# Mutating a minibinder against a bacterial iron-sulfur protein

The target was a bacterial 4Fe-4S dicluster domain-containing protein, possibly represented here by a single domain. The binding site was a largely nonpolar patch of helices and loops.

Target sequence: MNRTIFIDKNKCIGCYACIVACKVEHNLAPYPTKPPLAKPEGPELIRVHQVGPHLRGGDVHQYFLPIPCLHCDDAPCIHVCPFSAIYKDVDTGTTLVNEDECIGCKFCLWVCPYGAPQFYEGKLKLCDLCIHRFQGGKQTACEAACPARAIHVGSAEEISDMVGMEAAERAGKARRKKREDG

Starting binder, 70 residues: GPKRYELLIVEMKNKVVVAVRSLDTGSVLAVKAKRNKKTGEVTFTYVGDKDNEELKELAKEVALERLLNQ

Predicted structure:
Amino acid sequence: MNRTIFIDKNKCIGCYACIVACKVEHNLAPYPTKPPLAKPEGPELIRVHQVGPHLRGGDVHQYFLPIPCLHCDDAPCIHVCPFSAIYKDVDTGTTLVNEDECIGCKFCLWVCPYGAPQFYEGKLKLCDLCIHRFQGGKQTACEAACPARAIHVGSAEEISDMVGMEAAERAGKARRKKREDG
Amino acid sequence: GPKRYELLIVEMKNKVVVAVRSLDTGSVLAVKAKRNKKTGEVTFTYVGDKDNEELKELAKEVALERLLNQ
Repeated sequence: MNRTIFIDKNKCIGCYACIVACKVEHNLAPYPTKPPLAKPEGPELIRVHQVGPHLRGGDVHQYFLPIPCLHCDDAPCIHVCPFSAIYKDVDTGTTLVNEDECIGCKFCLWVCPYGAPQFYEGKLKLCDLCIHRFQGGKQTACEAACPARAIHVGSAEEISDMVGMEAAERAGKARRKKREDG
Repeated sequence: GPKRYELLIVEMKNKVVVAVRSLDTGSVLAVKAKRNKKTGEVTFTYVGDKDNEELKELAKEVALERLLNQ
């Protein structure tokens, strides 16, 4: 079953829970050693980008976009890697890294349209869709931790069905609202 | 004014990978150039902003120069 990840920017509240859950799950260093008031150090396999704030007609407009590796079918990072350190898991389609083959050249970061590759101690660190949790029948850490349910991991068909159902519900509500106003 | 670029190059036997970033636009293109050991024929695989002909020509030119001067 090919797995992918979908991010619904309309739901994200910018709370950073996904980043924290991912770091804990993957034992990513450095760890917070005391209550931090500073930004976390080390690699973030999912990052939250703020767009805005912007003033438009007297209103503030902003949104947040959590971006991990999207595990692309036609992955530029795989094509560019000089040593084939980045590959697809044949069973799940998940993009994985053999760190022993990585030389830290950063080509993958340069060609990734999402900036997903991160580097720590000279090696590529990349989201693996929590393949170890998947093998145990569990959600990814980021999906499980998201209070706004902005992160969805599954097959392309499962995600498409979910998005289609949500779109149909919105369209139905919009039609009812127009009739009530009219 | 003069156009500005940043390059990353990895050379291996009969293979060169070159990535080019435009400092003016932020656009990125990489080329993987491979030379066939038997025929000497060079093939190019482009990754990134493939519609940017200027970056493709620059990356190709650098890759070919490095590959042929090994």

The target's helices contributed Pro76, His79, Val80, Phe107, Trp110 and Val111 to the site, and its loops contributed Cys81, Pro82, Phe83, Ile103, Cys105 and Lys106. The binder faced this patch with four strands.

All structures were computed, so every effect on binding is a prediction rather than a measurement. In each round, a script made one mutation in the incumbent, the best design up to that point.

## Round 1: L8F

Given L8F, the model expected diminished binding. The binder's Leu8, on strand 1, had packed against the target's Phe107 and Trp110, while the variant could not be placed reliably. A rigid ring may have fitted less well between these aromatics than leucine did.

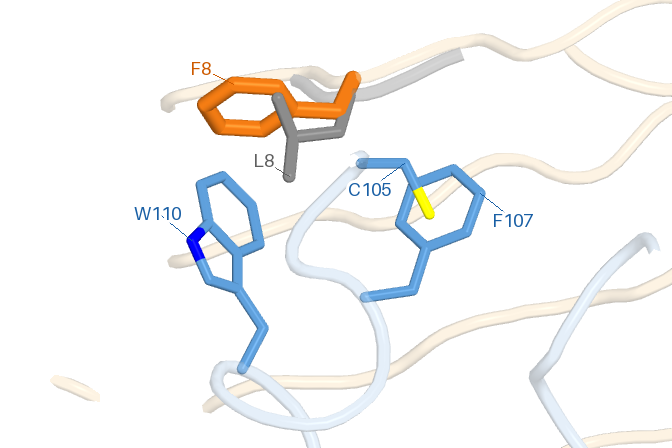
L8F overlaid on the earlier pose, with the old side chain gray, the new one orange, and target Cys105, Phe107 and Trp110 blue. Only one of the repeated predictions is pictured each time, with dashes for its possible hydrogen bonds; the text counts only contacts that most of the models share.

## Round 2: L58K

With L58K, the binder was predicted to hold the target about as before. Leu58, in the binder's first helix, had made no lasting target contact, which may explain the indifference. The variant's pose was uncertain, however, and the incumbent stayed.

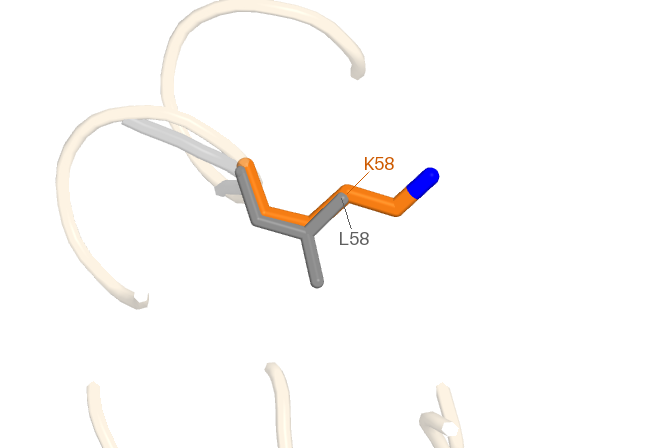
L58K, with no target residue near enough to draw.

## Round 3: V17P

What V17P did to predicted binding was reduce it. Val17, on binder strand 2, had rested against the target's Pro82 and Phe107, and no dependable pose emerged with proline. Proline lacks a backbone NH and restricts the chain, so it may have distorted the strand.

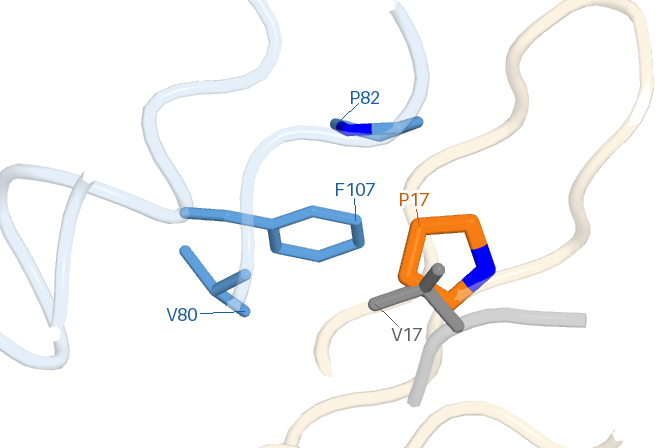
V17P overlaid on the earlier pose, beside target Val80, Pro82 and Phe107.

## Round 4: E6T

E6T came out as affinity-reducing in the model. The binder's Glu6, on strand 1, had lain against the target's Trp110, whereas the threonine variant had no trustworthy placement. Glutamate's length, its charge or both may have mattered.

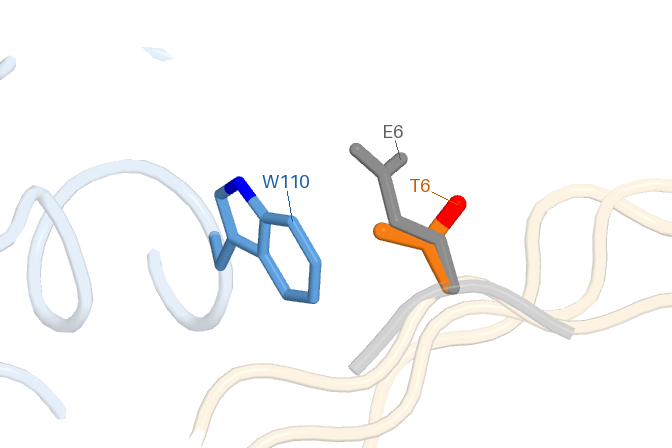
E6T overlaid on the earlier pose, beside target Trp110.

## Round 5: E57R

For E57R, the model expected improved binding, and this variant became the incumbent. Neither glutamate nor arginine at this position in the binder's first helix touched the target consistently. The contacts therefore did not explain the gain, although reversing a charge can act indirectly.

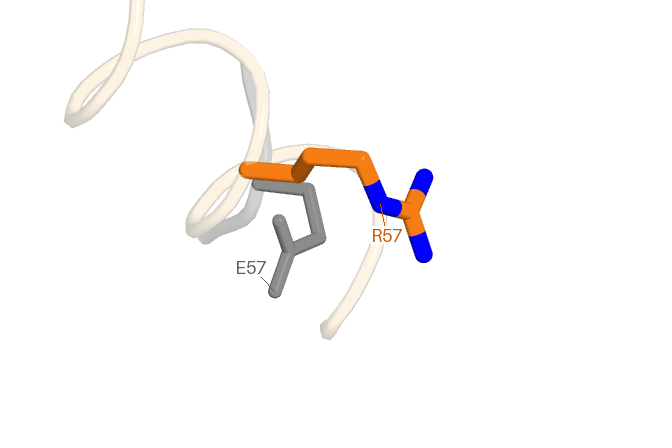
E57R, with no target residue close enough to show.

## Round 6: V18R

Once V18R was introduced, the binder was predicted to bind far more loosely. Val18, on binder strand 2, had only grazed the target's Phe107, and the variant's pose was unresolved. Neighboring side chains in a strand point opposite ways, so Val18 probably faced the binder's core, where arginine would be hard to bury.

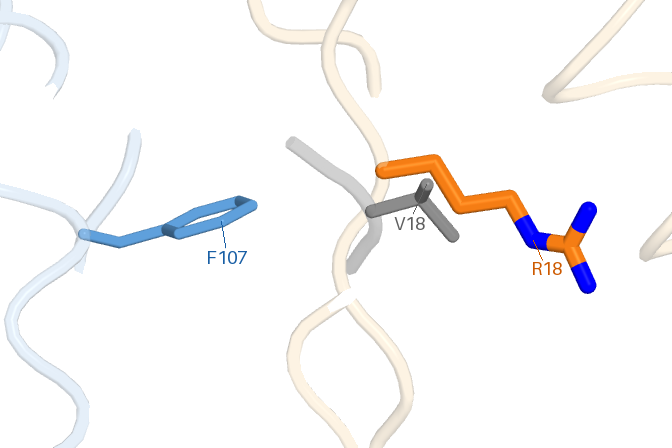
V18R near target Phe107.

## Round 7: E6Q

Relative to the incumbent, E6Q sharply reduced predicted binding. The binder's Glu6 had packed on the target's Trp110, but the glutamine variant could not be positioned with confidence. Glutamine keeps roughly the same length, and both it and threonine lack the negative charge. That suggested a role for the carboxylate, though no charged partner was identified.

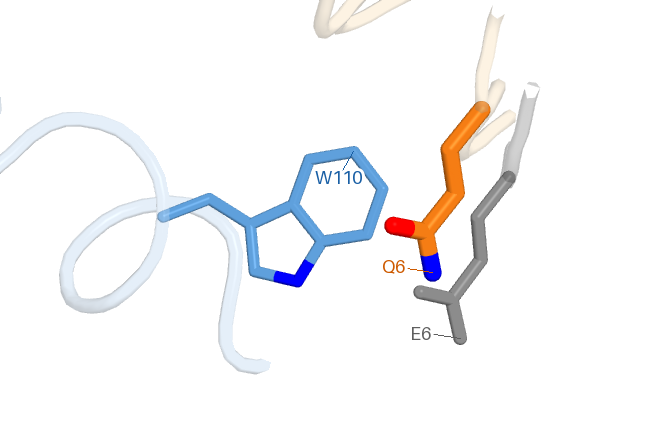
E6Q beside target Trp110.

## Round 8: V17Q

The model marked V17Q as strongly affinity-enhancing, and it was carried forward alongside E57R. Like valine, the binder's Gln17 packed against the target's Pro82 and Phe107, but it also hydrogen-bonded to the backbone of Val80. A slender side chain with an amide tip can cover nonpolar surface while satisfying an exposed backbone group.

Elsewhere, the binder's Val10 left target Pro82, its Lys15 lost a hydrogen bond to the Pro82 backbone, and its Lys32 stopped packing on Val80. The new bond apparently outweighed these losses.

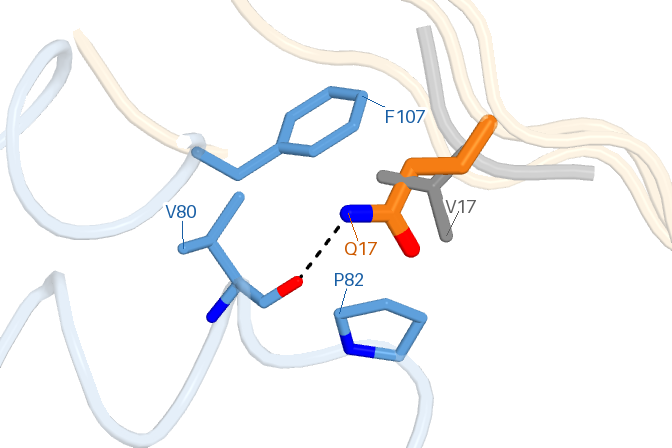
V17Q among target Val80, Pro82 and Phe107.

## Round 9: Q17F

Given Q17F, the model expected greatly diminished binding. The binder's Phe17 still packed on the target's Pro82 and Phe107, and its Val10 regained Pro82, but the hydrogen bond to Val80 disappeared. Among valine, proline, phenylalanine and glutamine, only glutamine had a side chain able to make that bond, which plausibly explained its advantage.

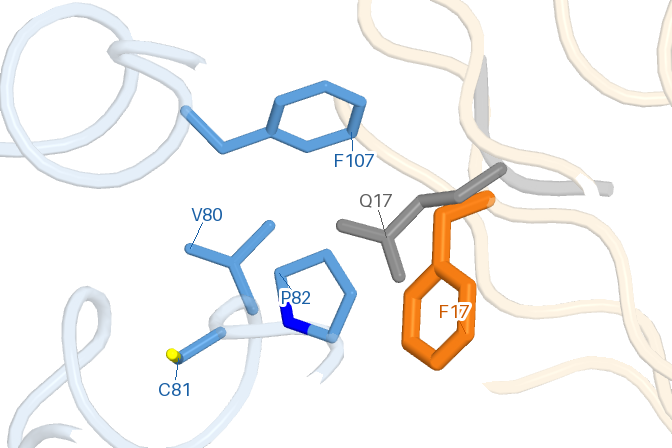
Q17F among target Val80, Cys81, Pro82 and Phe107.

## Round 10: V10L

With V10L in place, the binder was predicted to grip more tightly, making this the new incumbent. Val10, on binder strand 1, had packed against the target's Ile103 and Phe107. Leucine kept both and also reached Pro82. Its extra length seemingly restored the contact lost in round 8 without sacrificing Gln17.

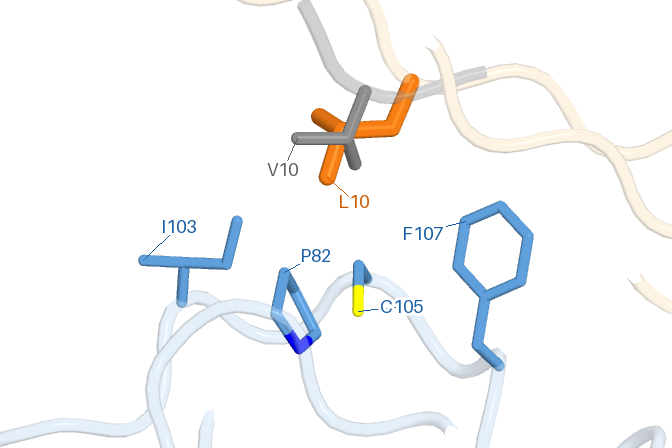
V10L among target Pro82, Ile103, Cys105 and Phe107.

## Round 11: L7V

L7V did essentially nothing to predicted binding and was not kept. Both leucine and valine at this position on binder strand 1 merely brushed the target's Trp110, so a conservative swap probably had little to alter.

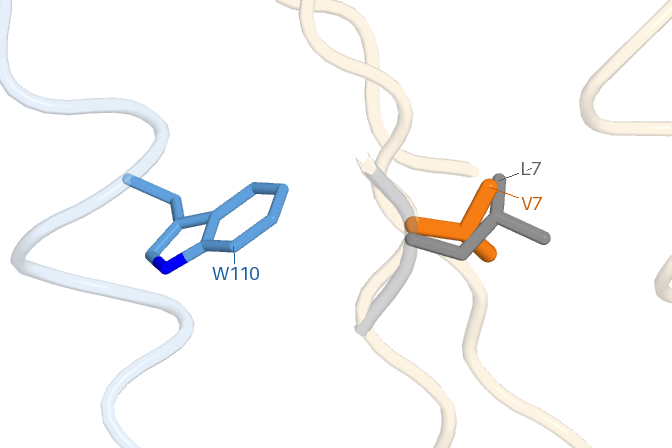
L7V near target Trp110.

## Round 12: R21V

R21V registered as strongly affinity-reducing in the model. The binder's Arg21, on strand 2, had packed against the target's Trp110, and the valine variant found no convincing pose. Arginine can lay its long chain and flat, charged end over an indole ring, which short, neutral valine presumably could not imitate.

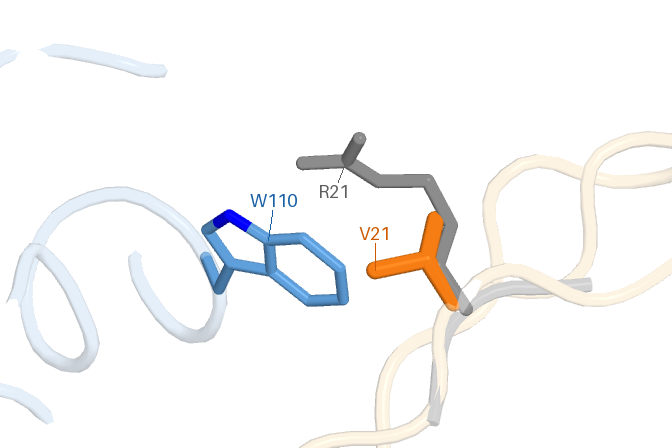
R21V overlaid on the earlier pose, beside target Trp110.

## Round 13: K32E

For K32E, the model expected much weaker binding. The binder's Lys32, on strand 3, had hydrogen-bonded to the backbone of the target's His79, while the variant's placement was doubtful. Lysine can donate to a backbone carbonyl, whereas glutamate's carboxylate cannot and would probably be repelled.

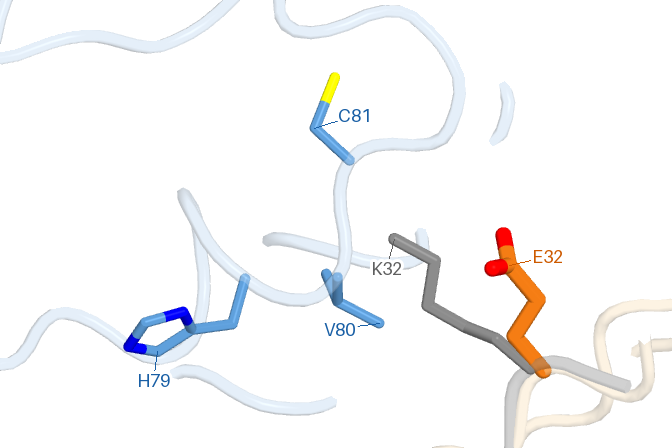
K32E overlaid on the earlier pose, beside target His79, Val80 and Cys81.

## Round 14: I9V

Carrying I9V, the binder was predicted to bind much as before, so the incumbent stood. Either residue at this position on binder strand 1 made only glancing contact with the target's Phe107. The binder's Met12 gained packing on target Pro82, without evident benefit.

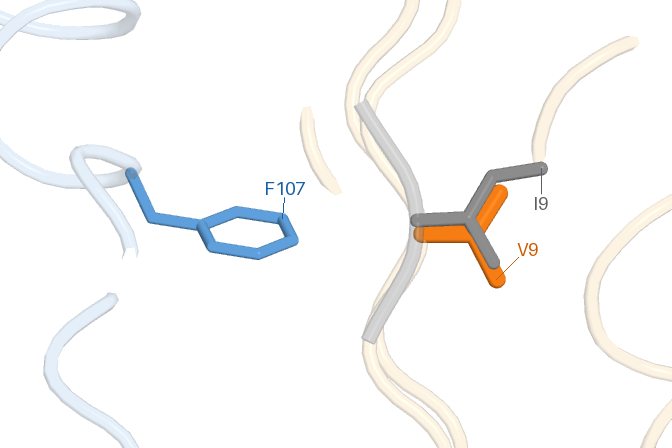
I9V near target Phe107.

## Round 15: V47I

V47I left predicted binding essentially unchanged and was not adopted. On binder strand 4, valine and isoleucine both packed against the target's Pro76, His79, Val80 and Val111. The added carbon seemed to be tolerated but found no new partner.

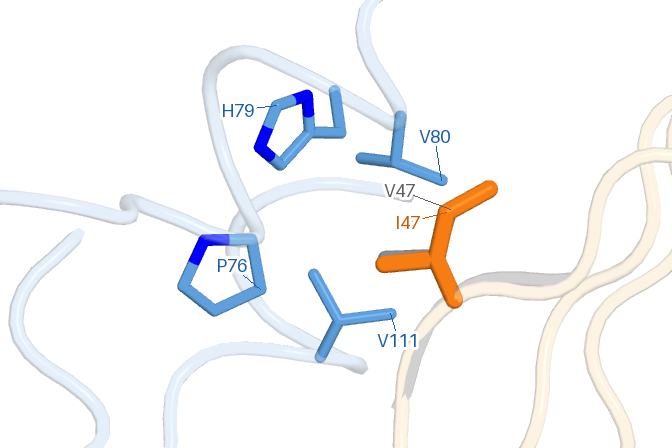
V47I among target Pro76, His79, Val80 and Val111.

## The final design

The best design combined E57R, V17Q and V10L. Its predicted binding was far better than the starting binder's, and its interface was modeled with confidence.

Final sequence: GPKRYELLILEMKNKVQVAVRSLDTGSVLAVKAKRNKKTGEVTFTYVGDKDNEELKRLAKEVALERLLNQ

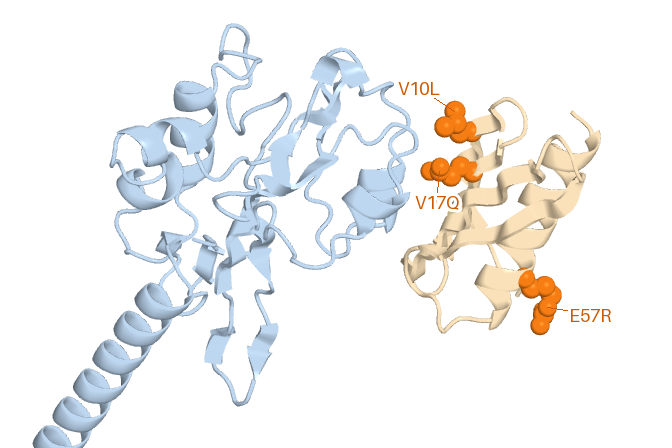
The final complex, with the target pale blue, the binder pale orange and the side chains changed from the start as orange spheres.

## What this target wants from a binder

The predictions favored aliphatic side chains over the target's Phe107 and Trp110, supplied by the binder's Leu8 and Ala19, with Leu10 extending to Pro82 and Ile103. Binder position 47 accepted valine or isoleucine. Binder Met12 covered Phe83 and Val28 covered Trp110 and Val111, though neither they nor Ala19 were varied.

Around that patch, the predictions favored hydrogen-bond donors directed at the target's backbone, with binder Gln17 meeting Val80 and Lys32 meeting His79. They also favored the long, charged Glu6 and Arg21 beside target Trp110, and Arg57 for reasons that remained unclear.

They argued against phenylalanine at binder positions 8 or 17, proline at 17, arginine at 18, glutamate at 32, and the neutral replacements tried at 6 and 21.